Q: What chemical problem does this site on the YdhR family protein from Brenneria pose for a binder?

A: The mostly helical surface mixes lysines, arginines and acidic residues with a few hydrophobic side chains. A binder has to cover the greasy parts while accommodating both kinds of charge. All structures and outcomes here come from computation, not measurement.

Q: The target sequence is: MAYLLQVTYRPSARQLGSTRAETFQLAQKINKIDGLIAKIWMSDPQAGLRGGTYLFDDRAHAEAWRDEVMRARTEEGATDMQAHIFEVLDDFTALTWNTPRSWVK

The starting nanobody, our first template, is: QVQLVESGGGLVQAGGSLRLSCAASRSDVRIDVMGWYRQAPGKQRELVADIRISGVTDYADSVKGRFTIARDNAKNTAYLQMNSLKPEDTAVYYCNADNLAYIDGELWGQGTQVTVSS

Structure prediction before any mutation:
Amino acid sequence: MAYLLQVTYRPSARQLGSTRAETFQLAQKINKIDGLIAKIWMSDPQAGLRGGTYLFDDRAHAEAWRDEVMRARTEEGATDMQAHIFEVLDDFTALTWNTPRSWVK
Amino acid sequence: QVQLVESGGGLVQAGGSLRLSCAASRSDVRIDVMGWYRQAPGKQRELVADIRISGVTDYADSVKGRFTIARDNAKNTAYLQMNSLKPEDTAVYYCNADNLAYIDGELWGQGTQVTVSS
Repeated sequence: MAYLLQVTYRPSARQLGSTRAETFQLAQKINKIDGLIAKIWMSDPQAGLRGGTYLFDDRAHAEAWRDEVMRARTEEGATDMQAHIFEVLDDFTALTWNTPRSWVK
Repeated sequence: QVQLVESGGGLVQAGGSLRLSCAASRSDVRIDVMGWYRQAPGKQRELVADIRISGVTDYADSVKGRFTIARDNAKNTAYLQMNSLKPEDTAVYYCNADNLAYIDGELWGQGTQVTVSS
């Protein structure tokens, strides 16, 4: 059973200043976290928001990462940190899962 | 500030064993991955073994079956047991630790010389 962690925040100037290369390096590191199945990287510059939606193999992995990422983004100066964990409804999700063509490697 | 304290290197004859240790100077920080890289003269630094906080391990093909990595999460300490050492294992071994939540979460030890004589 999969679990979804959704994190949103208002990025700090330090976080907005991260280069594309630094962001790729962070993505490669995040790809190593225990239990991670996928991460959807999210940005809405007009609303001043950034975030990630993470799919995990169990709830304990999602909770451990929630606590760590909430601490890390806050230490980097992010505000309005929000985090929610959901159980994934596997059957409905499987029926409505389509991979964007631009993501095919 | 977190530092990595390494120990356990030295000179050993081929077929012998060594045990490397690497301890973070603080136990209250999260370290997602701990492990060793090595660099022989004239060669690039290469992964030897690492271990995730969950206990999942990864090994270079050249050391599988001979080296074993373990960690004690409560002490933020990792151990590399190196058995059946070969002259090809001669290198400086660097402890590496990474907090995956941060771009700059990677730490390196000062390096430990391992010399395997034939």

Both are numbered sequentially, without an antibody numbering scheme. How does the first round go, with Asn99His in the binder's CDR3 loop?

A: It performs on a par with the template in silico and is not kept. Histidine preserves asparagine's hydrogen bond to the target's Glu68, so the two may do the same job. New contacts from binder Arg30 to target Glu68 and from binder Ile103 to target Gln25 bring no net benefit.

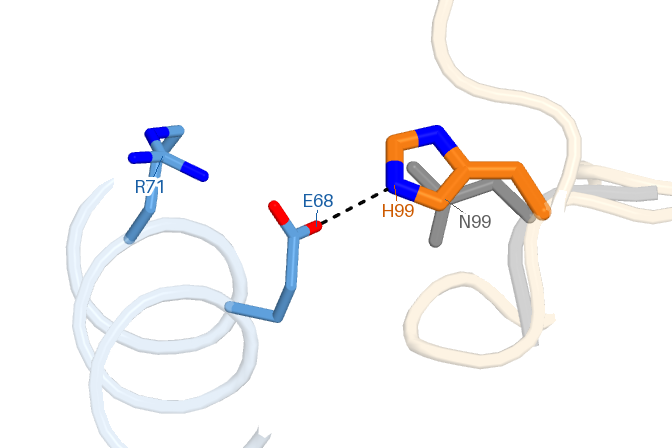
Asn99His near target Glu68 and Arg71, with the old side chain in gray, the new one in orange and target residues in blue. Only one of the repeated predictions is pictured each time, with dashes for its possible hydrogen bonds; only those that persist from model to model count as bonds in the text.

Q: What about Ala101Pro, in the same loop?

A: This is expected to be a weaker binder, so alanine stays. Proline retains the contact with target Trp65 and the backbone hydrogen bond to Arg73, but rests against Ala72 instead of Glu68. Binder Asn99 loses its hydrogen bond to Glu68, although Arg30 gains a salt bridge there. The ring may crowd a tight spot.

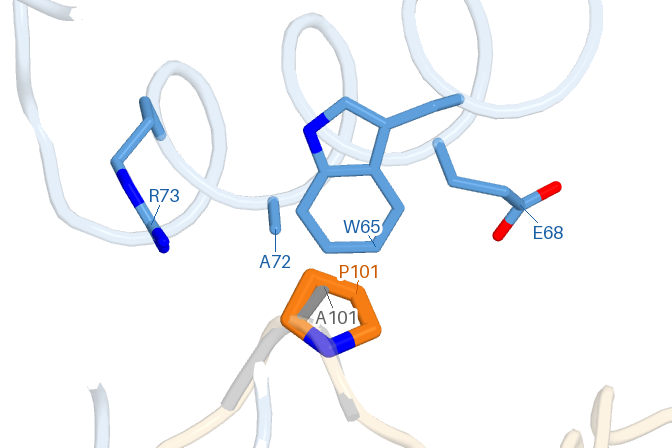
Ala101Pro with target Trp65, Glu68, Ala72 and Arg73.

Q: And Asp104Leu, further along CDR3?

A: It underperforms in silico and is dropped. Both side chains only graze the target's Lys29, so direct contacts don't explain the loss. An acid may simply suit this positively charged neighborhood better.

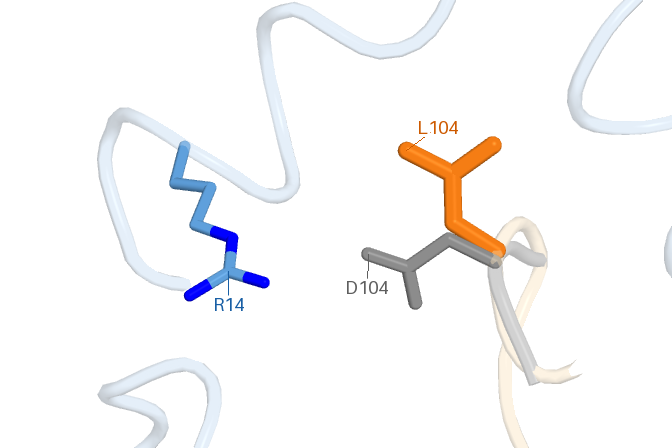
Asp104Leu near target Arg14.

Q: What happens with Ala101Gly, Tyr102His and Gly105Asn together?

A: The prediction is a much weaker binder, with no reliable placement on the target. In the template, Ala101 nestles against target Trp65, while Tyr102 lies on Ala72 and hydrogen-bonds to Glu75 and, through its backbone, Lys29. Gly105 hardly reaches the target. Shrinking the first two could remove support, but no single replacement can be blamed.

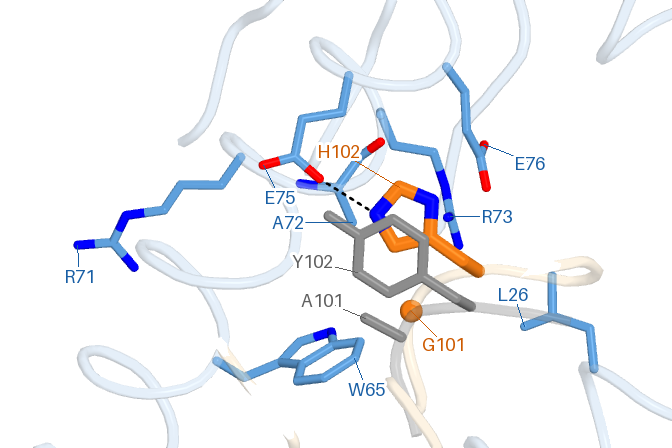
Tyr102His and Ala101Gly near target Trp65, Ala72, Arg73 and Glu75.

Q: How does Leu100Phe fare, also in CDR3?

A: It outperforms the template in silico and takes its place. Like leucine, phenylalanine sits against the target's Lys29, Lys32 and Ile33. Lysine stems are hydrocarbon, and the broader ring probably covers this greasy patch more fully. Binder Arg30 also gains contact with target Trp65, and binder Asp98 now leans on Lys29, its salt-bridge partner.

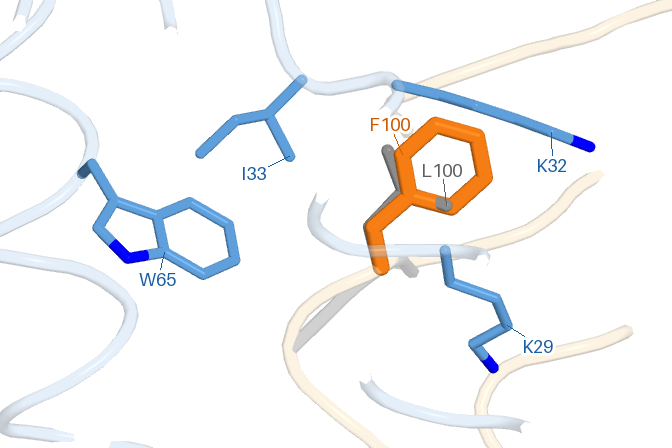
Leu100Phe with target Lys29, Lys32, Ile33 and Trp65.

Q: What follows from Phe100Leu, Ala101Val and Tyr102Ser?

A: A far weaker binder is expected, and the template stands. No convincing complex emerges. Leucine already worked at 100 in the starting design, so suspicion falls more on the extra bulk beside target Trp65 or on losing the tyrosine that spans target Ala72 and Glu75.

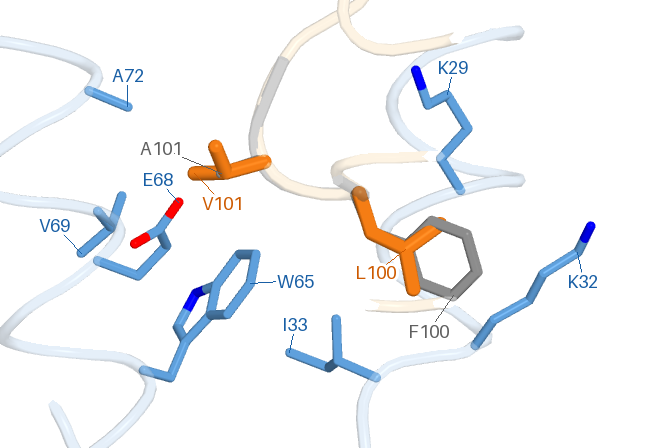
Ala101Val and Phe100Leu near target Lys29, Ile33, Trp65 and Ala72.

Q: And Asp104Glu, which keeps the charge?

A: Predicted binding is essentially unchanged, and aspartate remains. It brushes the target's Arg14 and Lys29, whereas glutamate makes no lasting contact. Since leucine does worse here, charge may matter more than reach.

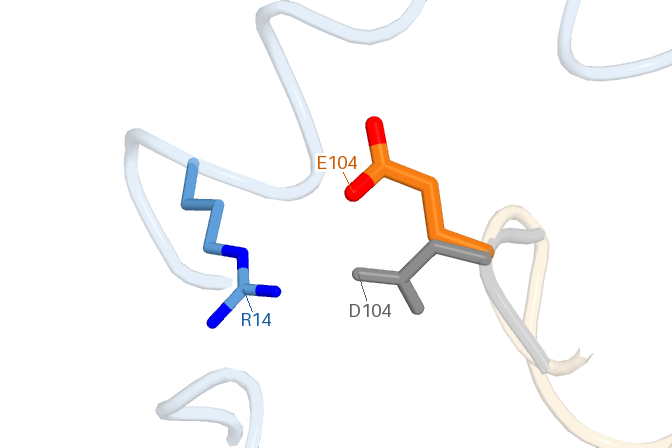
Asp104Glu near target Arg14.

Q: What does Ala101Val do alone?

A: The design underperforms in silico and is set aside. Valine keeps the target Trp65 contact and the backbone bond to Arg73, and additionally touches Glu68, Val69 and Ala72. More contact need not mean a better fit: as with proline, the space seems to prefer something smaller.

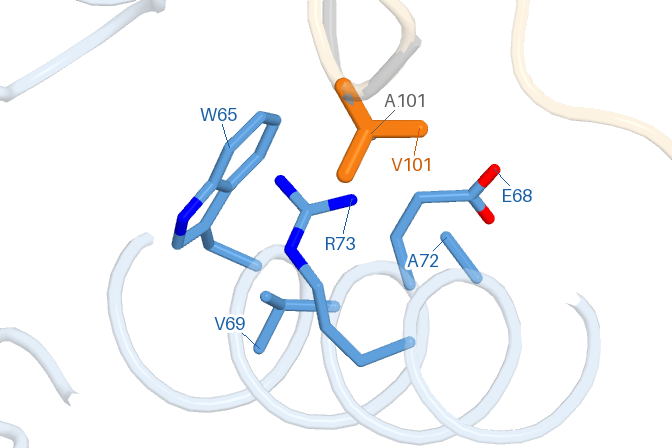
Ala101Val with target Trp65, Glu68, Val69, Ala72 and Arg73.

Q: How about Ile103Pro in CDR3?

A: Weaker binding is predicted, so isoleucine stays. Proline still meets target Glu22 and Leu26 and keeps the backbone hydrogen bond to Lys29, while binder Ala101 and Tyr102 gain contact with target Glu68 and Glu76, respectively. These contacts don't account for the decline, though proline might strain the loop.

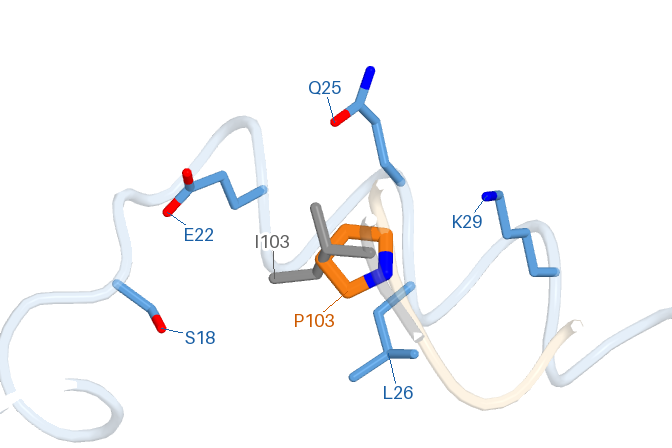
Ile103Pro with target Glu22, Leu26 and Lys29.

Q: What comes of Ile31Leu in CDR1, with Arg52His and Asp58Glu in CDR2?

A: The combination is expected to be a stronger binder and becomes the template. The contacts don't show why. Positions 31 and 58 have no steady partner before or after. Histidine here gives up arginine's packing and hydrogen bond at target Lys32, and binder Ser54 loses its hold on target Asp34. Credit belongs only to the set.

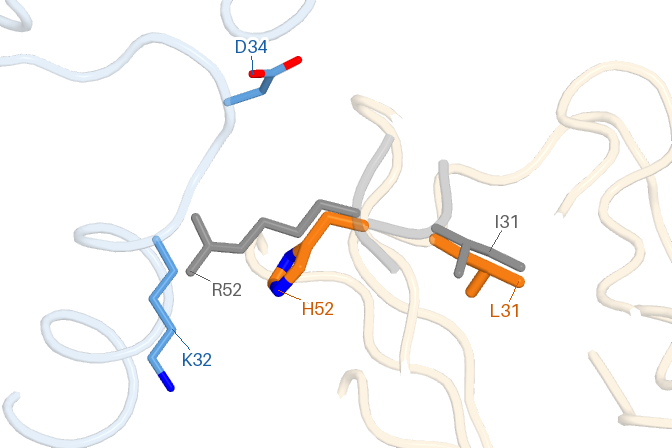
Arg52His and Ile31Leu near target Lys32 and Asp34.

Q: And Asn99Leu, Tyr102Leu and Ile103Leu, back in CDR3?

A: This underperforms badly in silico and is discarded. Its position on the target is uncertain. Leucine side chains cannot supply the hydrogen bonds that Asn99 and Tyr102 make to target Glu68 and Glu75, which may contribute, as may the changed shape against target Leu26.

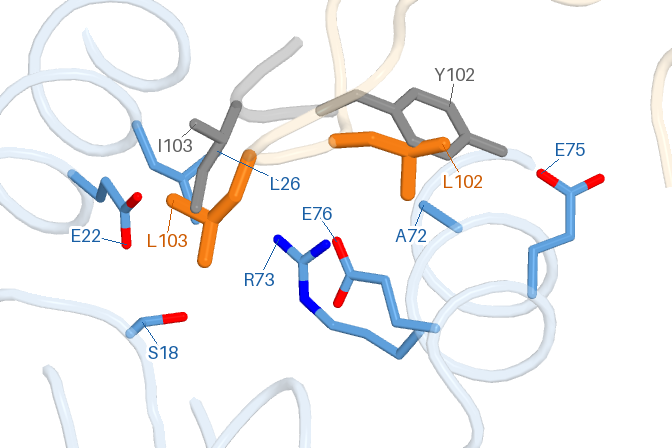
Tyr102Leu and Ile103Leu near target Glu22, Leu26, Ala72 and Glu75.

Q: What does Ile53Arg bring to CDR2?

A: It outperforms the template in silico and is carried forward. Isoleucine only skims the target's Asp34, whereas arginine lies against it and forms a salt bridge. Binder Arg30 also pairs with Asp34. These attractions plausibly outweigh the repulsion from binder Asp32, which now sits close to the same acid.

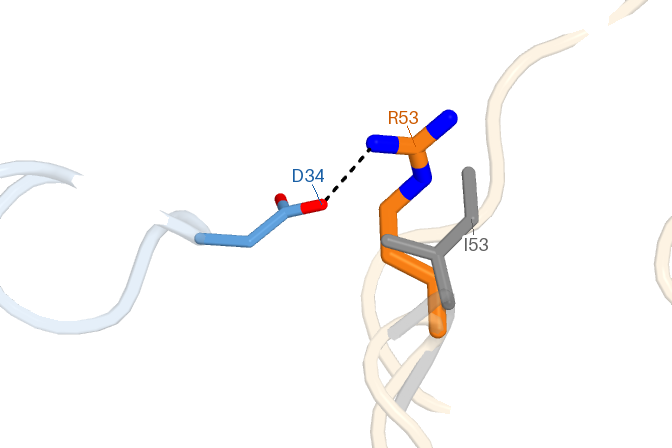
Ile53Arg with target Asp34.

Q: And another positive charge next door, Ser54Lys?

A: That is expected to be a weaker binder, and serine is retained. Lysine touches target Asp34 more than serine does but forms no salt bridge. Binder Arg30 loses its bridge to Asp34, and binder His52, which by now rests on that acid, loses contact with it. Although binder Asp32 also moves away, the lysine seems to disrupt more than it adds.

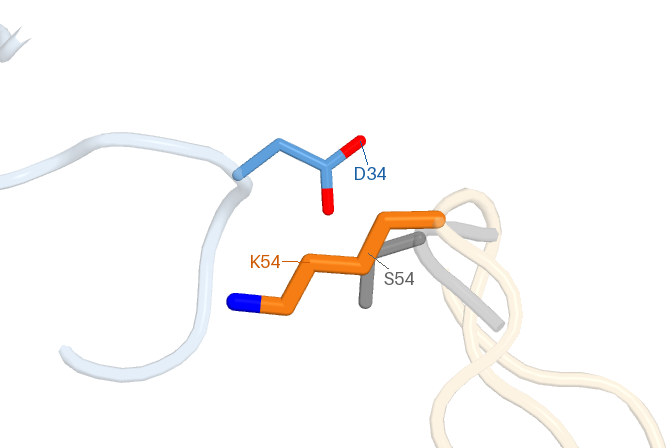
Ser54Lys with target Asp34.

Q: What about His52Arg, Glu58Asp and Phe100Pro?

A: In silico, the design falls far below the template, with no dependable binding arrangement, and is not kept. The first two replacements restore residues that earlier designs tolerated. That points toward proline, which removes the ring covering target Lys29, Lys32 and Ile33 and restricts the backbone, though it is not tested alone.

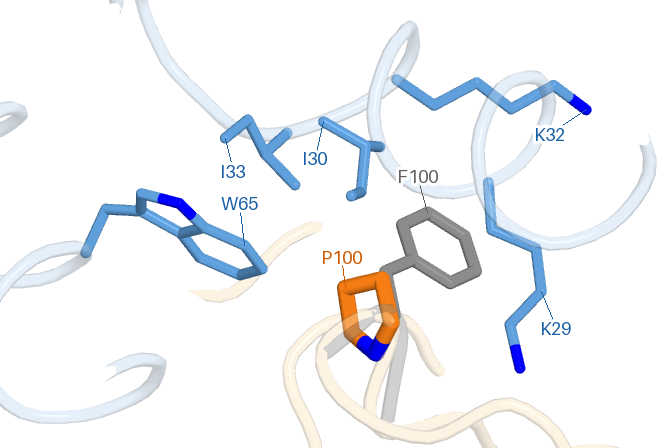
Phe100Pro near target Lys29, Lys32 and Ile33.

Q: How do Arg30Asp in CDR1 and Phe100Met and Tyr102Leu in CDR3 turn out?

A: Much weaker binding is expected, so the template holds. The model finds no trustworthy complex. Aspartate puts a negative charge where arginine meets target Asp34 and Glu68, and both aromatic rings at the center of CDR3 disappear. Any of these could contribute.

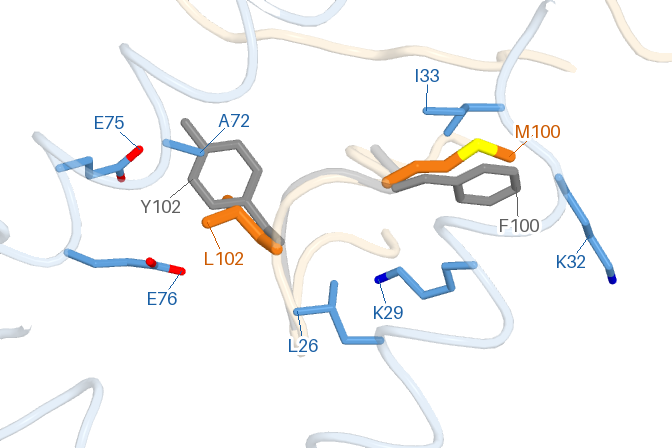
Tyr102Leu and Phe100Met near target Lys29, Ile33, Ala72 and Glu75.

Q: And Phe100Tyr?

A: It roughly matches the template in silico, and phenylalanine stays. Tyrosine covers the same target residues, Lys29, Lys32 and Ile33, suggesting that the ring is what counts. Binder Asp104 loses a salt bridge to target Arg14 present in this template, with no evident net cost.

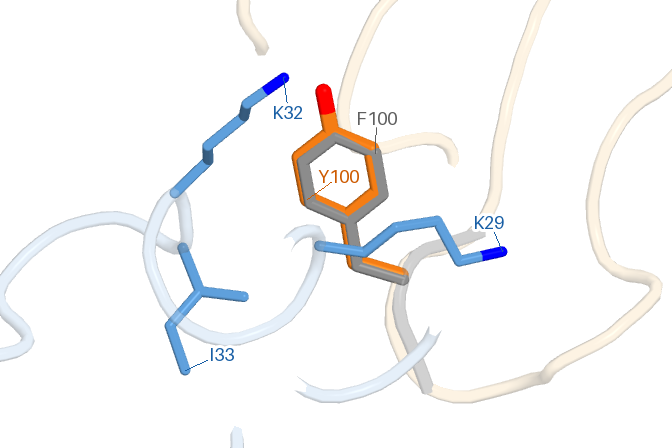
Phe100Tyr with target Lys29, Lys32 and Ile33.

Q: What is the outcome of His52Ala, Arg53Ser and Ser54Ile in CDR2?

A: The variant underperforms by a wide margin in silico and is dropped. It cannot be placed with confidence. In the template, His52 hydrogen-bonds to the backbone of target Lys32 and Arg53 pairs with target Asp34. Losing both side chains may loosen this edge of the interface, but the replacements' effects cannot be separated.

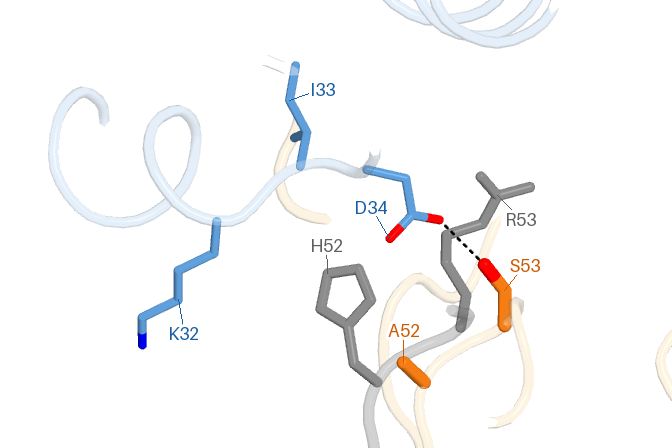
His52Ala and Arg53Ser near target Lys32, Ile33 and Asp34.

Q: And His52Tyr, Arg53Gln and Asn99Phe?

A: This is expected to be a far weaker binder and is not adopted. All the new side chains touch the target only lightly. Gone are the hydrogen bonds from position 52 to target Lys32 and from 99 to target Glu68, along with the arginine salt bridges to target Asp34. Binder Asp32 trades its proximity to Asp34 for another acid, target Glu68. Renewed hydrogen bonding from binder Ser54 to Asp34 apparently cannot compensate.

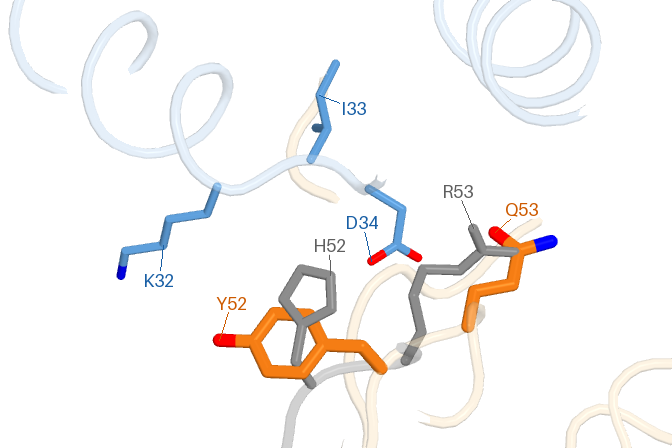
His52Tyr and Arg53Gln with target Lys32, Ile33 and Asp34.

Q: What does Arg30Tyr do in CDR1?

A: It underperforms in silico, leaving the template unchanged. Tyrosine still touches target Glu68 but loses arginine's contact with Trp65 and salt bridge to Asp34. Binder Arg53 also lets go of Asp34, which hydrogen-bonds to binder His52 and Ser54 instead. Neutral partners appear to serve this acid less well.

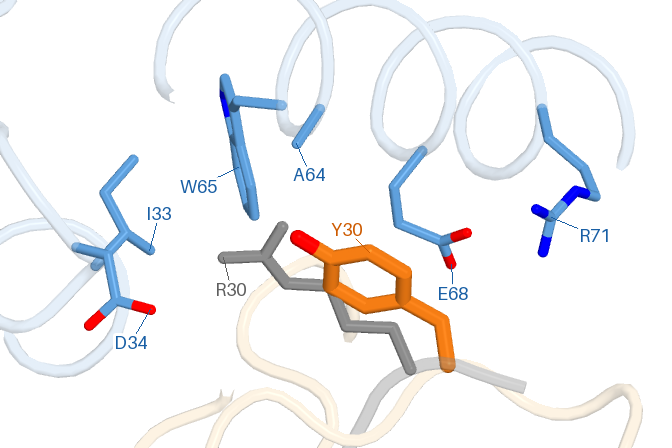
Arg30Tyr near target Asp34, Trp65 and Glu68.

Q: Which design is best overall?

A: The template carrying Ile31Leu, Arg52His, Ile53Arg, Asp58Glu and Leu100Phe. It far outperforms the starting nanobody in silico, and its interface is predicted with confidence.

Its sequence is: QVQLVESGGGLVQAGGSLRLSCAASRSDVRLDVMGWYRQAPGKQRELVADIHRSGVTEYADSVKGRFTIARDNAKNTAYLQMNSLKPEDTAVYYCNADNFAYIDGELWGQGTQVTVSS

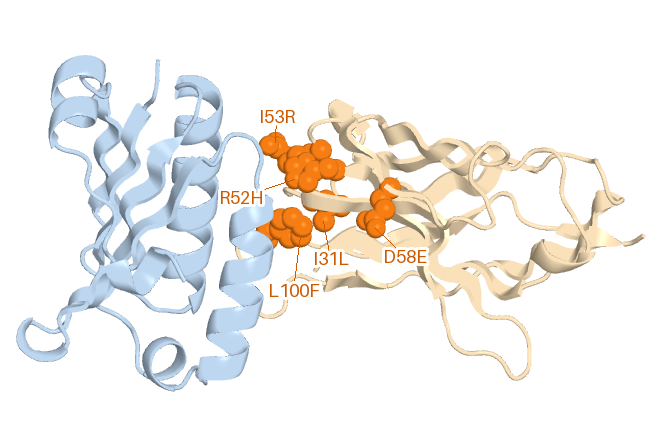
The final complex, with the target in pale blue, the binder in pale orange and side chains that differ from the start as orange spheres.

Q: What does this target want from a binder?

A: The predictions favor an interface centered on CDR3, with phenylalanine or tyrosine at 100 over the target's Lys29, Lys32 and Ile33, and a small alanine at 101 beside target Trp65. Position 99 suits a hydrogen-bond donor, asparagine or histidine, for target Glu68, and 103 suits isoleucine against target Leu26. Tyr102 looks worth keeping, although it is only ever changed alongside other residues.

They also favor complementary charges around that center: arginines at 30 and 53 for target Asp34, and an acid at 104 near target Arg14. Binder Asp98 pairs with target Lys29 but is never varied, and the benefit of His52 is not isolated.

The predictions argue against extra bulk at 101, proline at 101 or 103, leucine at 104, lysine at 54, and giving up the arginines that face the target's Asp34.